# Fitting a nanobody to an acidic surface

How does a binder grip a surface where carboxylates crowd around exposed hydrophobic side chains? Nonpolar groups gain from burial, while charged groups give up their water only at a cost. That is the problem posed by our target, a halobacterial output domain-containing protein from Haloarculaceae.

Target sequence: MVDEPSSDDESPKRSLIKREVEPAEDEANFRVLETIADVEGVDVTALPPLYERIDHILDHLFDTPPAPEAQVVITFSYYGYRVRVDQEGHIELTRLNGAPESWNGQS

Starting nanobody: QVQLVETGGGLVQPGGSLRLSCTASGFTFSKSVMTWYRQAPGKQRELVAVITSRSEKINYTDSVRGRFTISRDNTKNMVYLQMNSLKPEDTAVYYCNVLSGKSWGQGTQVTVSS

Predicted starting complex, target first:
Amino acid sequence: MVDEPSSDDESPKRSLIKREVEPAEDEANFRVLETIADVEGVDVTALPPLYERIDHILDHLFDTPPAPEAQVVITFSYYGYRVRVDQEGHIELTRLNGAPESWNGQS
Amino acid sequence: QVQLVETGGGLVQPGGSLRLSCTASGFTFSKSVMTWYRQAPGKQRELVAVITSRSEKINYTDSVRGRFTISRDNTKNMVYLQMNSLKPEDTAVYYCNVLSGKSWGQGTQVTVSS
């Protein structure tokens, strides 16, 4: 019963965090990590290695992307978030509040 | 095939400095986010520093911030780690890599002894 966040923050406003990054500059792995680190208030270096969870599926999404017509979107769970990232640099994070933390829950 | 060759390690007294170098090949270096990791005996490898492809963003783990400086030279496919004010806790094998990389070089040993 303390001065914690209002409970109405979880209703229709969605626990959705959106970011847009420039895809030609760096690989998507970094931008996903950067986005999560910003939301968590930590440095990128404090996050677990992304490649151990999703292997190399993001490696070329930005730097040698699929054809624009393919409109590839990659969705996965990492660090308690459902992550959506596309070829155009849109990153969306949805907190997994109603589920066990996938990162800490193993598999 | 990705190849990473780390050099510049050595034995140094506390408070000393070392500059590590990494030569990278087998990928498009100028578009890659580069990193330095370190692994102390009996510990997991930890990410120490990150530098984006054009050096516009740089990150450090808290224990080295203000003492270590990562830099890169895209014309030579090299990444560096300048380590100042070294402490015994910095003793580790240091590795460079691409942020998403699974292949590792042999690393370079840094030993800071009192």

Every complex here is a model, and every binding outcome is predicted from it rather than measured. Numbering runs sequentially along each chain, with no antibody scheme.

At the start, the binder's CDR1 and CDR2 meet the target's acidic Glu25–Glu27 loop and nearby Phe30. CDR3 lies against target helices, and the framework reaches target Asp43 and Thr45. Each variant swaps binder residues in the working design, the best so far, and is compared with it.

## S32K

What happens when Ser32 in CDR1 becomes lysine?

Prediction: S32K is expected to enhance affinity. The serine has no steady partner, whereas the lysine grazes target Glu27, Asp59 and Asp63. Elsewhere, binder Lys102 loses contact with target His56. With such light new contacts, general attraction to the acidic patch is a plausible explanation. S32K joins the working design.

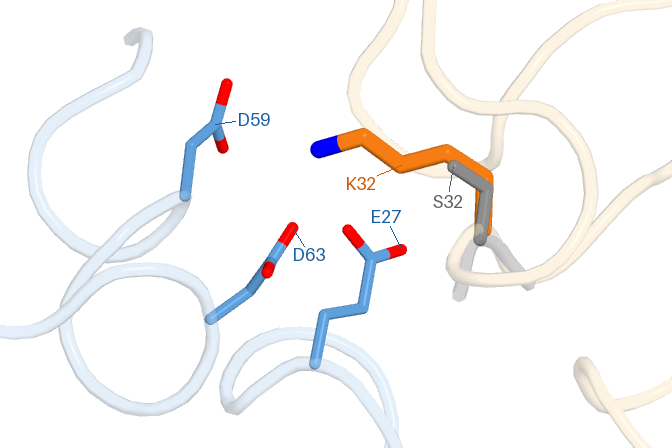
S32K near target Glu27, Asp59 and Asp63, with the old side chain in gray, the new one in orange and target residues in blue. Throughout, dashed lines are the polar contacts of just the one model drawn; only those that persist from model to model count as bonds in the text.

## K31H

How does histidine compare with lysine next door?

Prediction: With K31H, predicted binding is essentially unchanged. Binder Lys31 forms a salt bridge with target Asp63, while histidine hydrogen-bonds to the same residue and rests against it. One interaction seems to compensate for the other. The working design keeps Lys31.

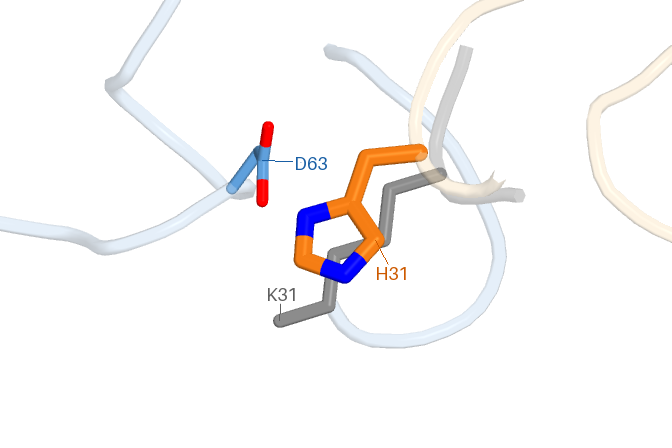
K31H beside target Asp63.

## S100D

What does an aspartate do in place of CDR3's Ser100?

Prediction: S100D is predicted to be neutral. The serine's hydrogen bond to target Asp59 gives way to bonds with target Asn29 and the Tyr51 backbone, plus contact with Leu50 and Tyr51. Binder Lys31 and Lys32 pick up target Asp26, but binder Thr52 and Ser53 lose contacts with that acidic loop. Gains and losses appear to cancel, and Ser100 stays.

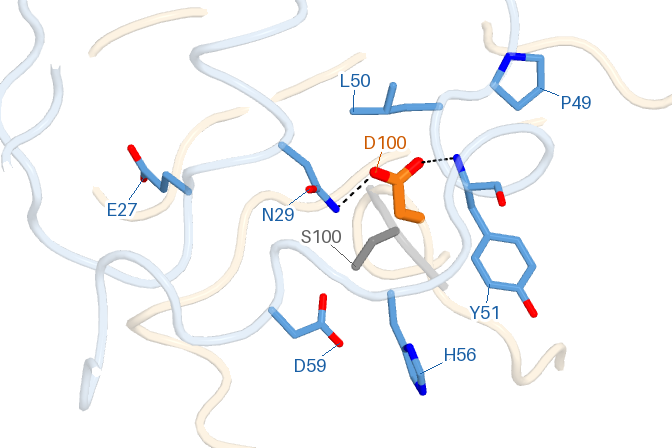
S100D among target residues including Asn29, Leu50, Tyr51 and Asp59.

## N59L

What follows if the amide of binder Asn59 gives way to leucine?

Prediction: N59L is disfavored by the calculation. Asparagine hydrogen-bonds to target Asp43 and lies against Val44. Leucine keeps target Val44 and reaches Phe30, but loses Asp43, which now has the like-charged binder Asp62 nearby. The added nonpolar contact apparently cannot repay these costs, so Asn59 remains.

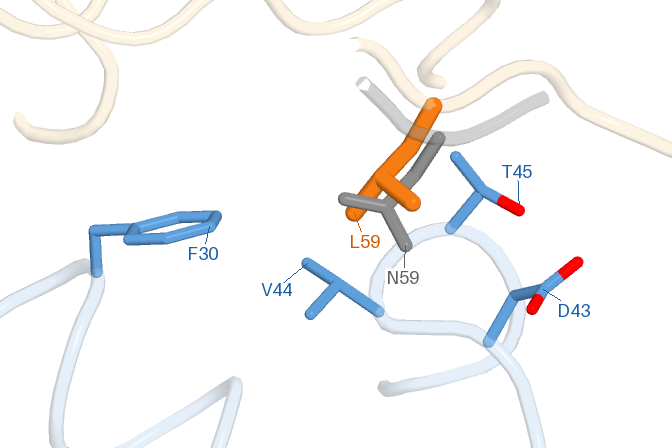
N59L with target Phe30, Asp43, Val44 and Thr45.

## K31H and E56L

Suppose histidine at binder position 31 comes together with leucine at 56?

Prediction: With K31H and E56L, predicted binding is improved. His31 again trades a salt bridge for a hydrogen bond to target Asp63. Binder Glu56 pairs with target Arg31 but sits near the acidic Glu25 and Asp26, whereas leucine makes no lasting contact. Binder Ser55 and Lys57 now engage those acids as Ser53 loses hydrogen bonds to them.

Since K31H alone is neutral, relief of repulsion by E56L is the likely reason, though the swaps could cooperate. Both are carried forward.

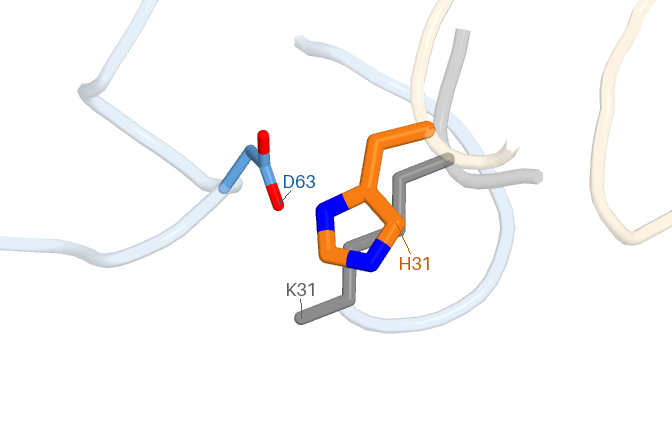
The K31H swap of this pair, next to target Asp63.

## T52K

How does the interface respond to lysine in place of CDR2's Thr52?

Prediction: T52K is predicted to be strongly deleterious. Threonine nestles against target Asp26 and Phe30, and with lysine the model cannot place the binder reliably. A long, charged chain may not fit here, but there are no trustworthy new contacts to confirm that. Thr52 stays.

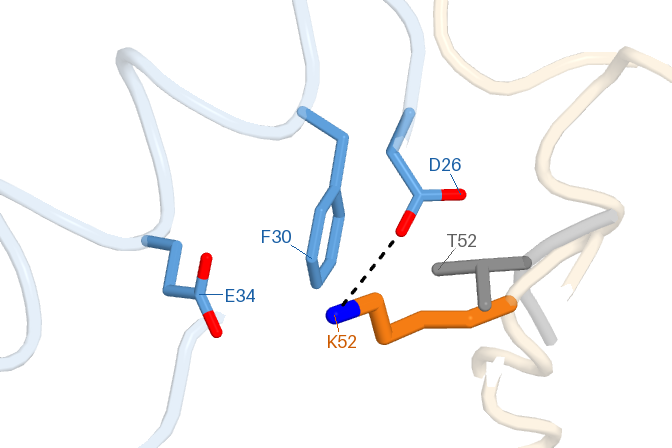
T52K with target Asp26, Phe30 and Glu34.

## S55D

And if Ser55, in the same loop, becomes aspartate?

Prediction: S55D is expected to reduce affinity. Serine touches target Glu25 and hydrogen-bonds to Asp26, while aspartate brings a negative charge close to both. Binder Lys57 also loses target Glu25 and Phe30, although the backbone of binder Ser53 gains a bond to Asp26. Repulsion is the natural inference, and the swap is dropped.

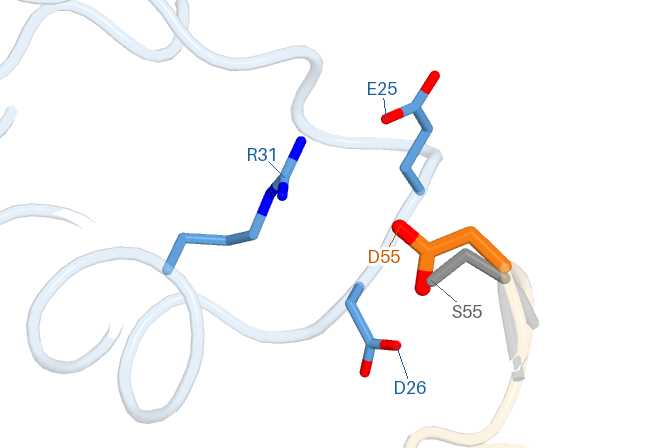
S55D near target Glu25, Asp26 and Arg31.

## S100N

What would you expect from asparagine at binder position 100?

Prediction: The S100N variant is far less likely to bind, by the model. Ser100 hydrogen-bonds to target Asp59 and, through its own backbone, to target His56. The variant has no dependable bound arrangement. The contacts do not explain why similarly sized aspartate is tolerated, albeit in an earlier working design. Serine is retained.

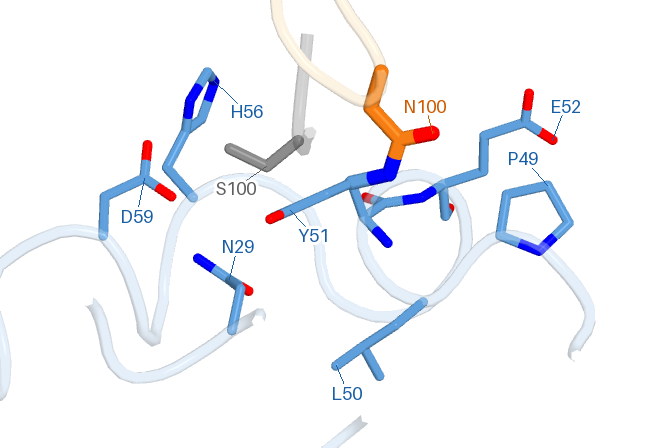
S100N amid target residues including Asn29, Tyr51, His56 and Asp59.

## T52P

How does proline fare in place of binder Thr52?

Prediction: With T52P, predicted binding is reduced. Proline keeps threonine's contact with target Phe30 but not with Asp26. Binder Ser53 gains hydrogen bonds to that aspartate, while binder Ser55 and Lys57 let go of the acidic loop. The rigid ring may reshape CDR2 unfavorably. The working design is unchanged.

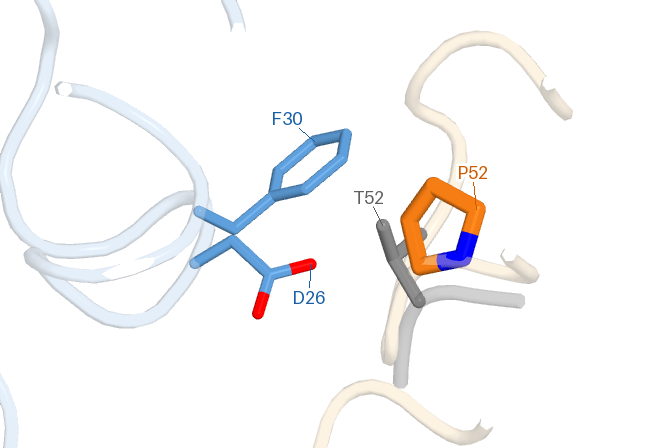
T52P beside target Asp26 and Phe30.

## V33A and K57R

What comes of pairing alanine at binder position 33 with arginine at 57?

Prediction: Together, V33A and K57R are strongly disfavored by the calculation. Alanine keeps valine's backbone hydrogen bond to target Glu27 but loses its close fit against Glu27 and Phe30. Arginine retains lysine's salt bridges to target Glu25 and Glu34 and adds Asp26. Meanwhile, binder Tyr60 and Thr61 lose their backbone bonds to target Thr45.

The losses may outweigh the new charge pairing, but neither swap can be blamed alone. Neither is kept.

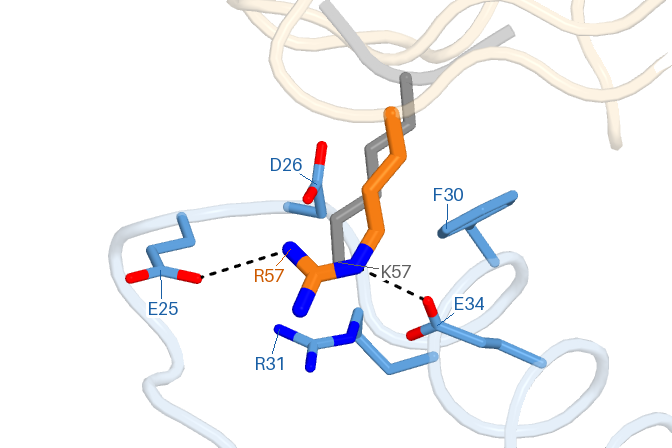
K57R with target Glu25, Asp26, Phe30, Arg31 and Glu34.

## V33P

What if binder Val33 becomes proline?

Prediction: V33P is expected to reduce affinity sharply. Valine sits against target Glu27 and Phe30, with its backbone hydrogen-bonded to Glu27. The proline variant yields no convincing complex. Proline lacks an amide hydrogen and restricts the backbone, either of which could disrupt this arrangement. Val33 remains.

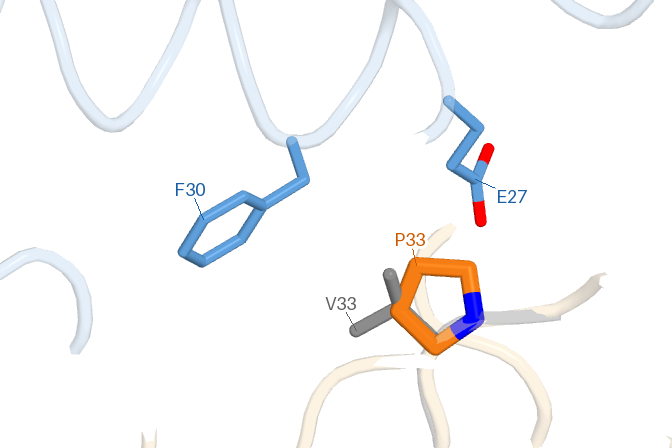
The V33P variant laid onto the earlier design's pose, with target Glu27 and Phe30.

## R54T and S100P

How do threonine at 54 in CDR2 and proline at 100 in CDR3 act together?

Prediction: With R54T and S100P, predicted binding is greatly reduced. Binder Arg54 hydrogen-bonds to the backbone of target Ala24 and leans on Glu25, while binder Ser100 bonds to target His56 and Asp59. The variant's placement is too uncertain to read. Either swap could remove useful hydrogen bonds, and their effects cannot be separated. Both are set aside.

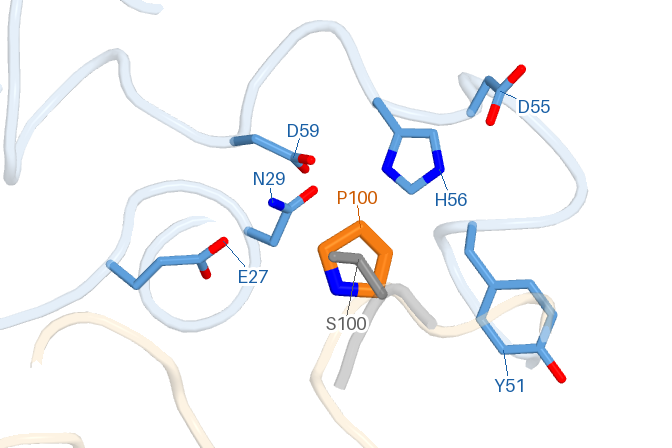
S100P among target residues including Asn29, His56 and Asp59.

## L99W

What does tryptophan do in place of CDR3's Leu99?

Prediction: L99W is predicted to be highly deleterious. Tryptophan keeps leucine's contacts with target Asn29, Phe30 and Leu33 and extends to Val44. CDR1 changes partners too: His31 loses target Asp63 as Lys32 gains it, and the Val33 side chain shifts from target Glu27 to Asp26. The bulky ring may push the binder into a poorer fit despite its longer reach. Leu99 stays.

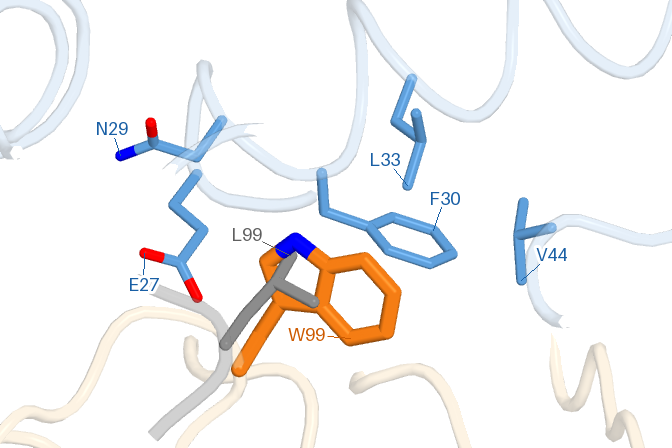
L99W with target Glu27, Asn29, Phe30, Leu33 and Val44.

## K102G

What happens when glycine replaces Lys102 in CDR3?

Prediction: K102G is favored by the calculation. Lysine lies against target Tyr51 and forms a salt bridge with Asp55. Glycine has no persistent contact, and binder Ser100 also loses its hydrogen bond to target Asp59. These losses do not explain the gain, though glycine's flexibility might let the loop relax. K102G enters the working design.

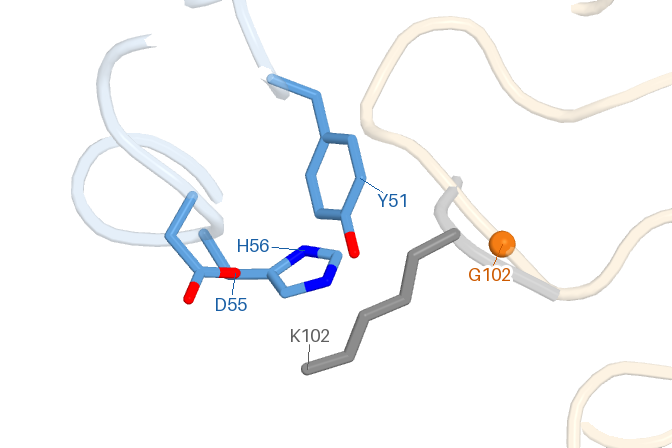
K102G near target Tyr51, Asp55 and His56.

## T52L

How does leucine compare with threonine at binder position 52?

Prediction: The T52L variant is much less likely to bind, by the model. In this working design, threonine hydrogen-bonds to target Asp26 and fits against both Asp26 and Phe30. Leucine keeps only Phe30. Binder Val33 loses that ring, and binder Ser55 and Lys57 lose target Glu25. Taken with lysine and proline, this suggests a site suited to a small, polar residue. Thr52 is retained.

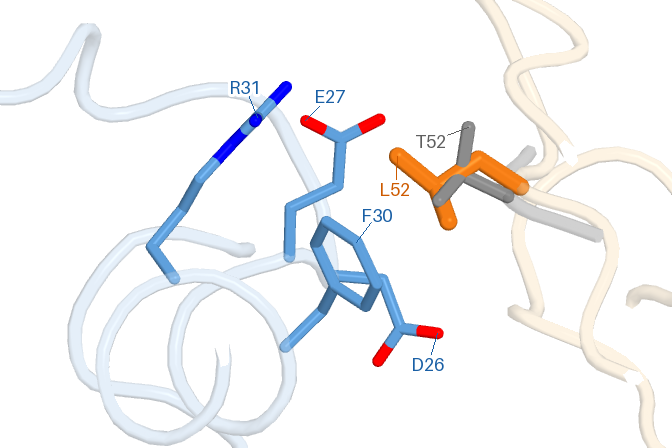
T52L with target Asp26, Glu27, Phe30 and Arg31.

## L99I

And if binder Leu99 becomes its isomer, isoleucine?

Prediction: L99I leaves predicted binding about the same. Isoleucine holds target Leu33 but gives up Asn29 and Phe30. Binder Ser100 takes over the Asn29 contact, and binder Ser53 replaces Thr52 in hydrogen-bonding to target Asp26. Such exchanges may offset the losses, which include binder Lys57's salt bridge to target Glu25. The working design keeps leucine.

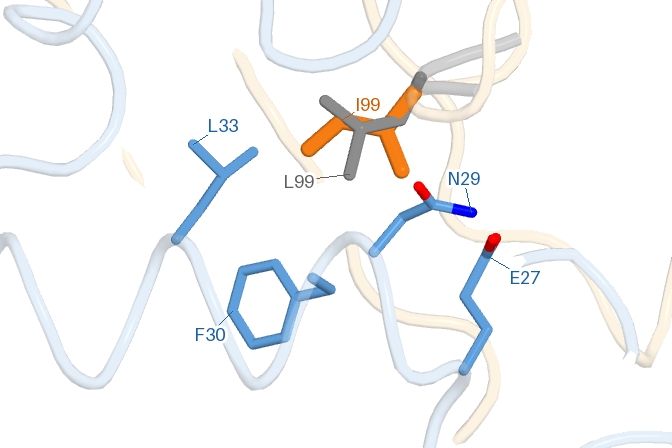
L99I with target Glu27, Asn29, Phe30 and Leu33.

## The resulting design

The best design overall carries K31H, S32K, E56L and K102G. Its predicted binding is greatly improved over the start, and its interface is modelled with confidence.

Final sequence: QVQLVETGGGLVQPGGSLRLSCTASGFTFSHKVMTWYRQAPGKQRELVAVITSRSLKINYTDSVRGRFTISRDNTKNMVYLQMNSLKPEDTAVYYCNVLSGGSWGQGTQVTVSS

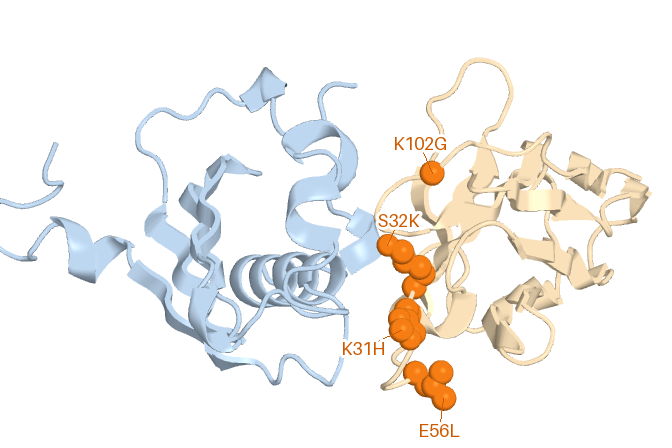
The whole final complex, with the target in pale blue, the binder in pale orange and side chains that differ from the start as orange spheres.

## What does this target want from a binder?

Around target Phe30, the predictions favor moderately sized aliphatic side chains: binder Val33, Val50 and Leu99, with isoleucine tolerated at 99. Beside them, they favor small hydroxyl-bearing residues, binder Thr52 and Ser55, which hydrogen-bond to target Asp26.

For the surrounding acids, they favor positive charges and hydrogen-bond donors. In the final model, binder Lys32 pairs with target Asp59, and binder Lys57 with target Glu25 and Glu34. Binder Asn59 and Arg65 hold target Asp43, and either histidine or lysine at binder position 31 serves target Asp63. Yet a salt bridge is not always worth keeping, since glycine is preferred to lysine at binder position 102.

The predictions argue against acids at binder positions 55 and 56, long side chains at 52, tryptophan at 99, proline at 33 or 52, leucine at 59 and asparagine at 100. Overall, they favor a compact hydrophobic center with polar partners matched to its acidic rim.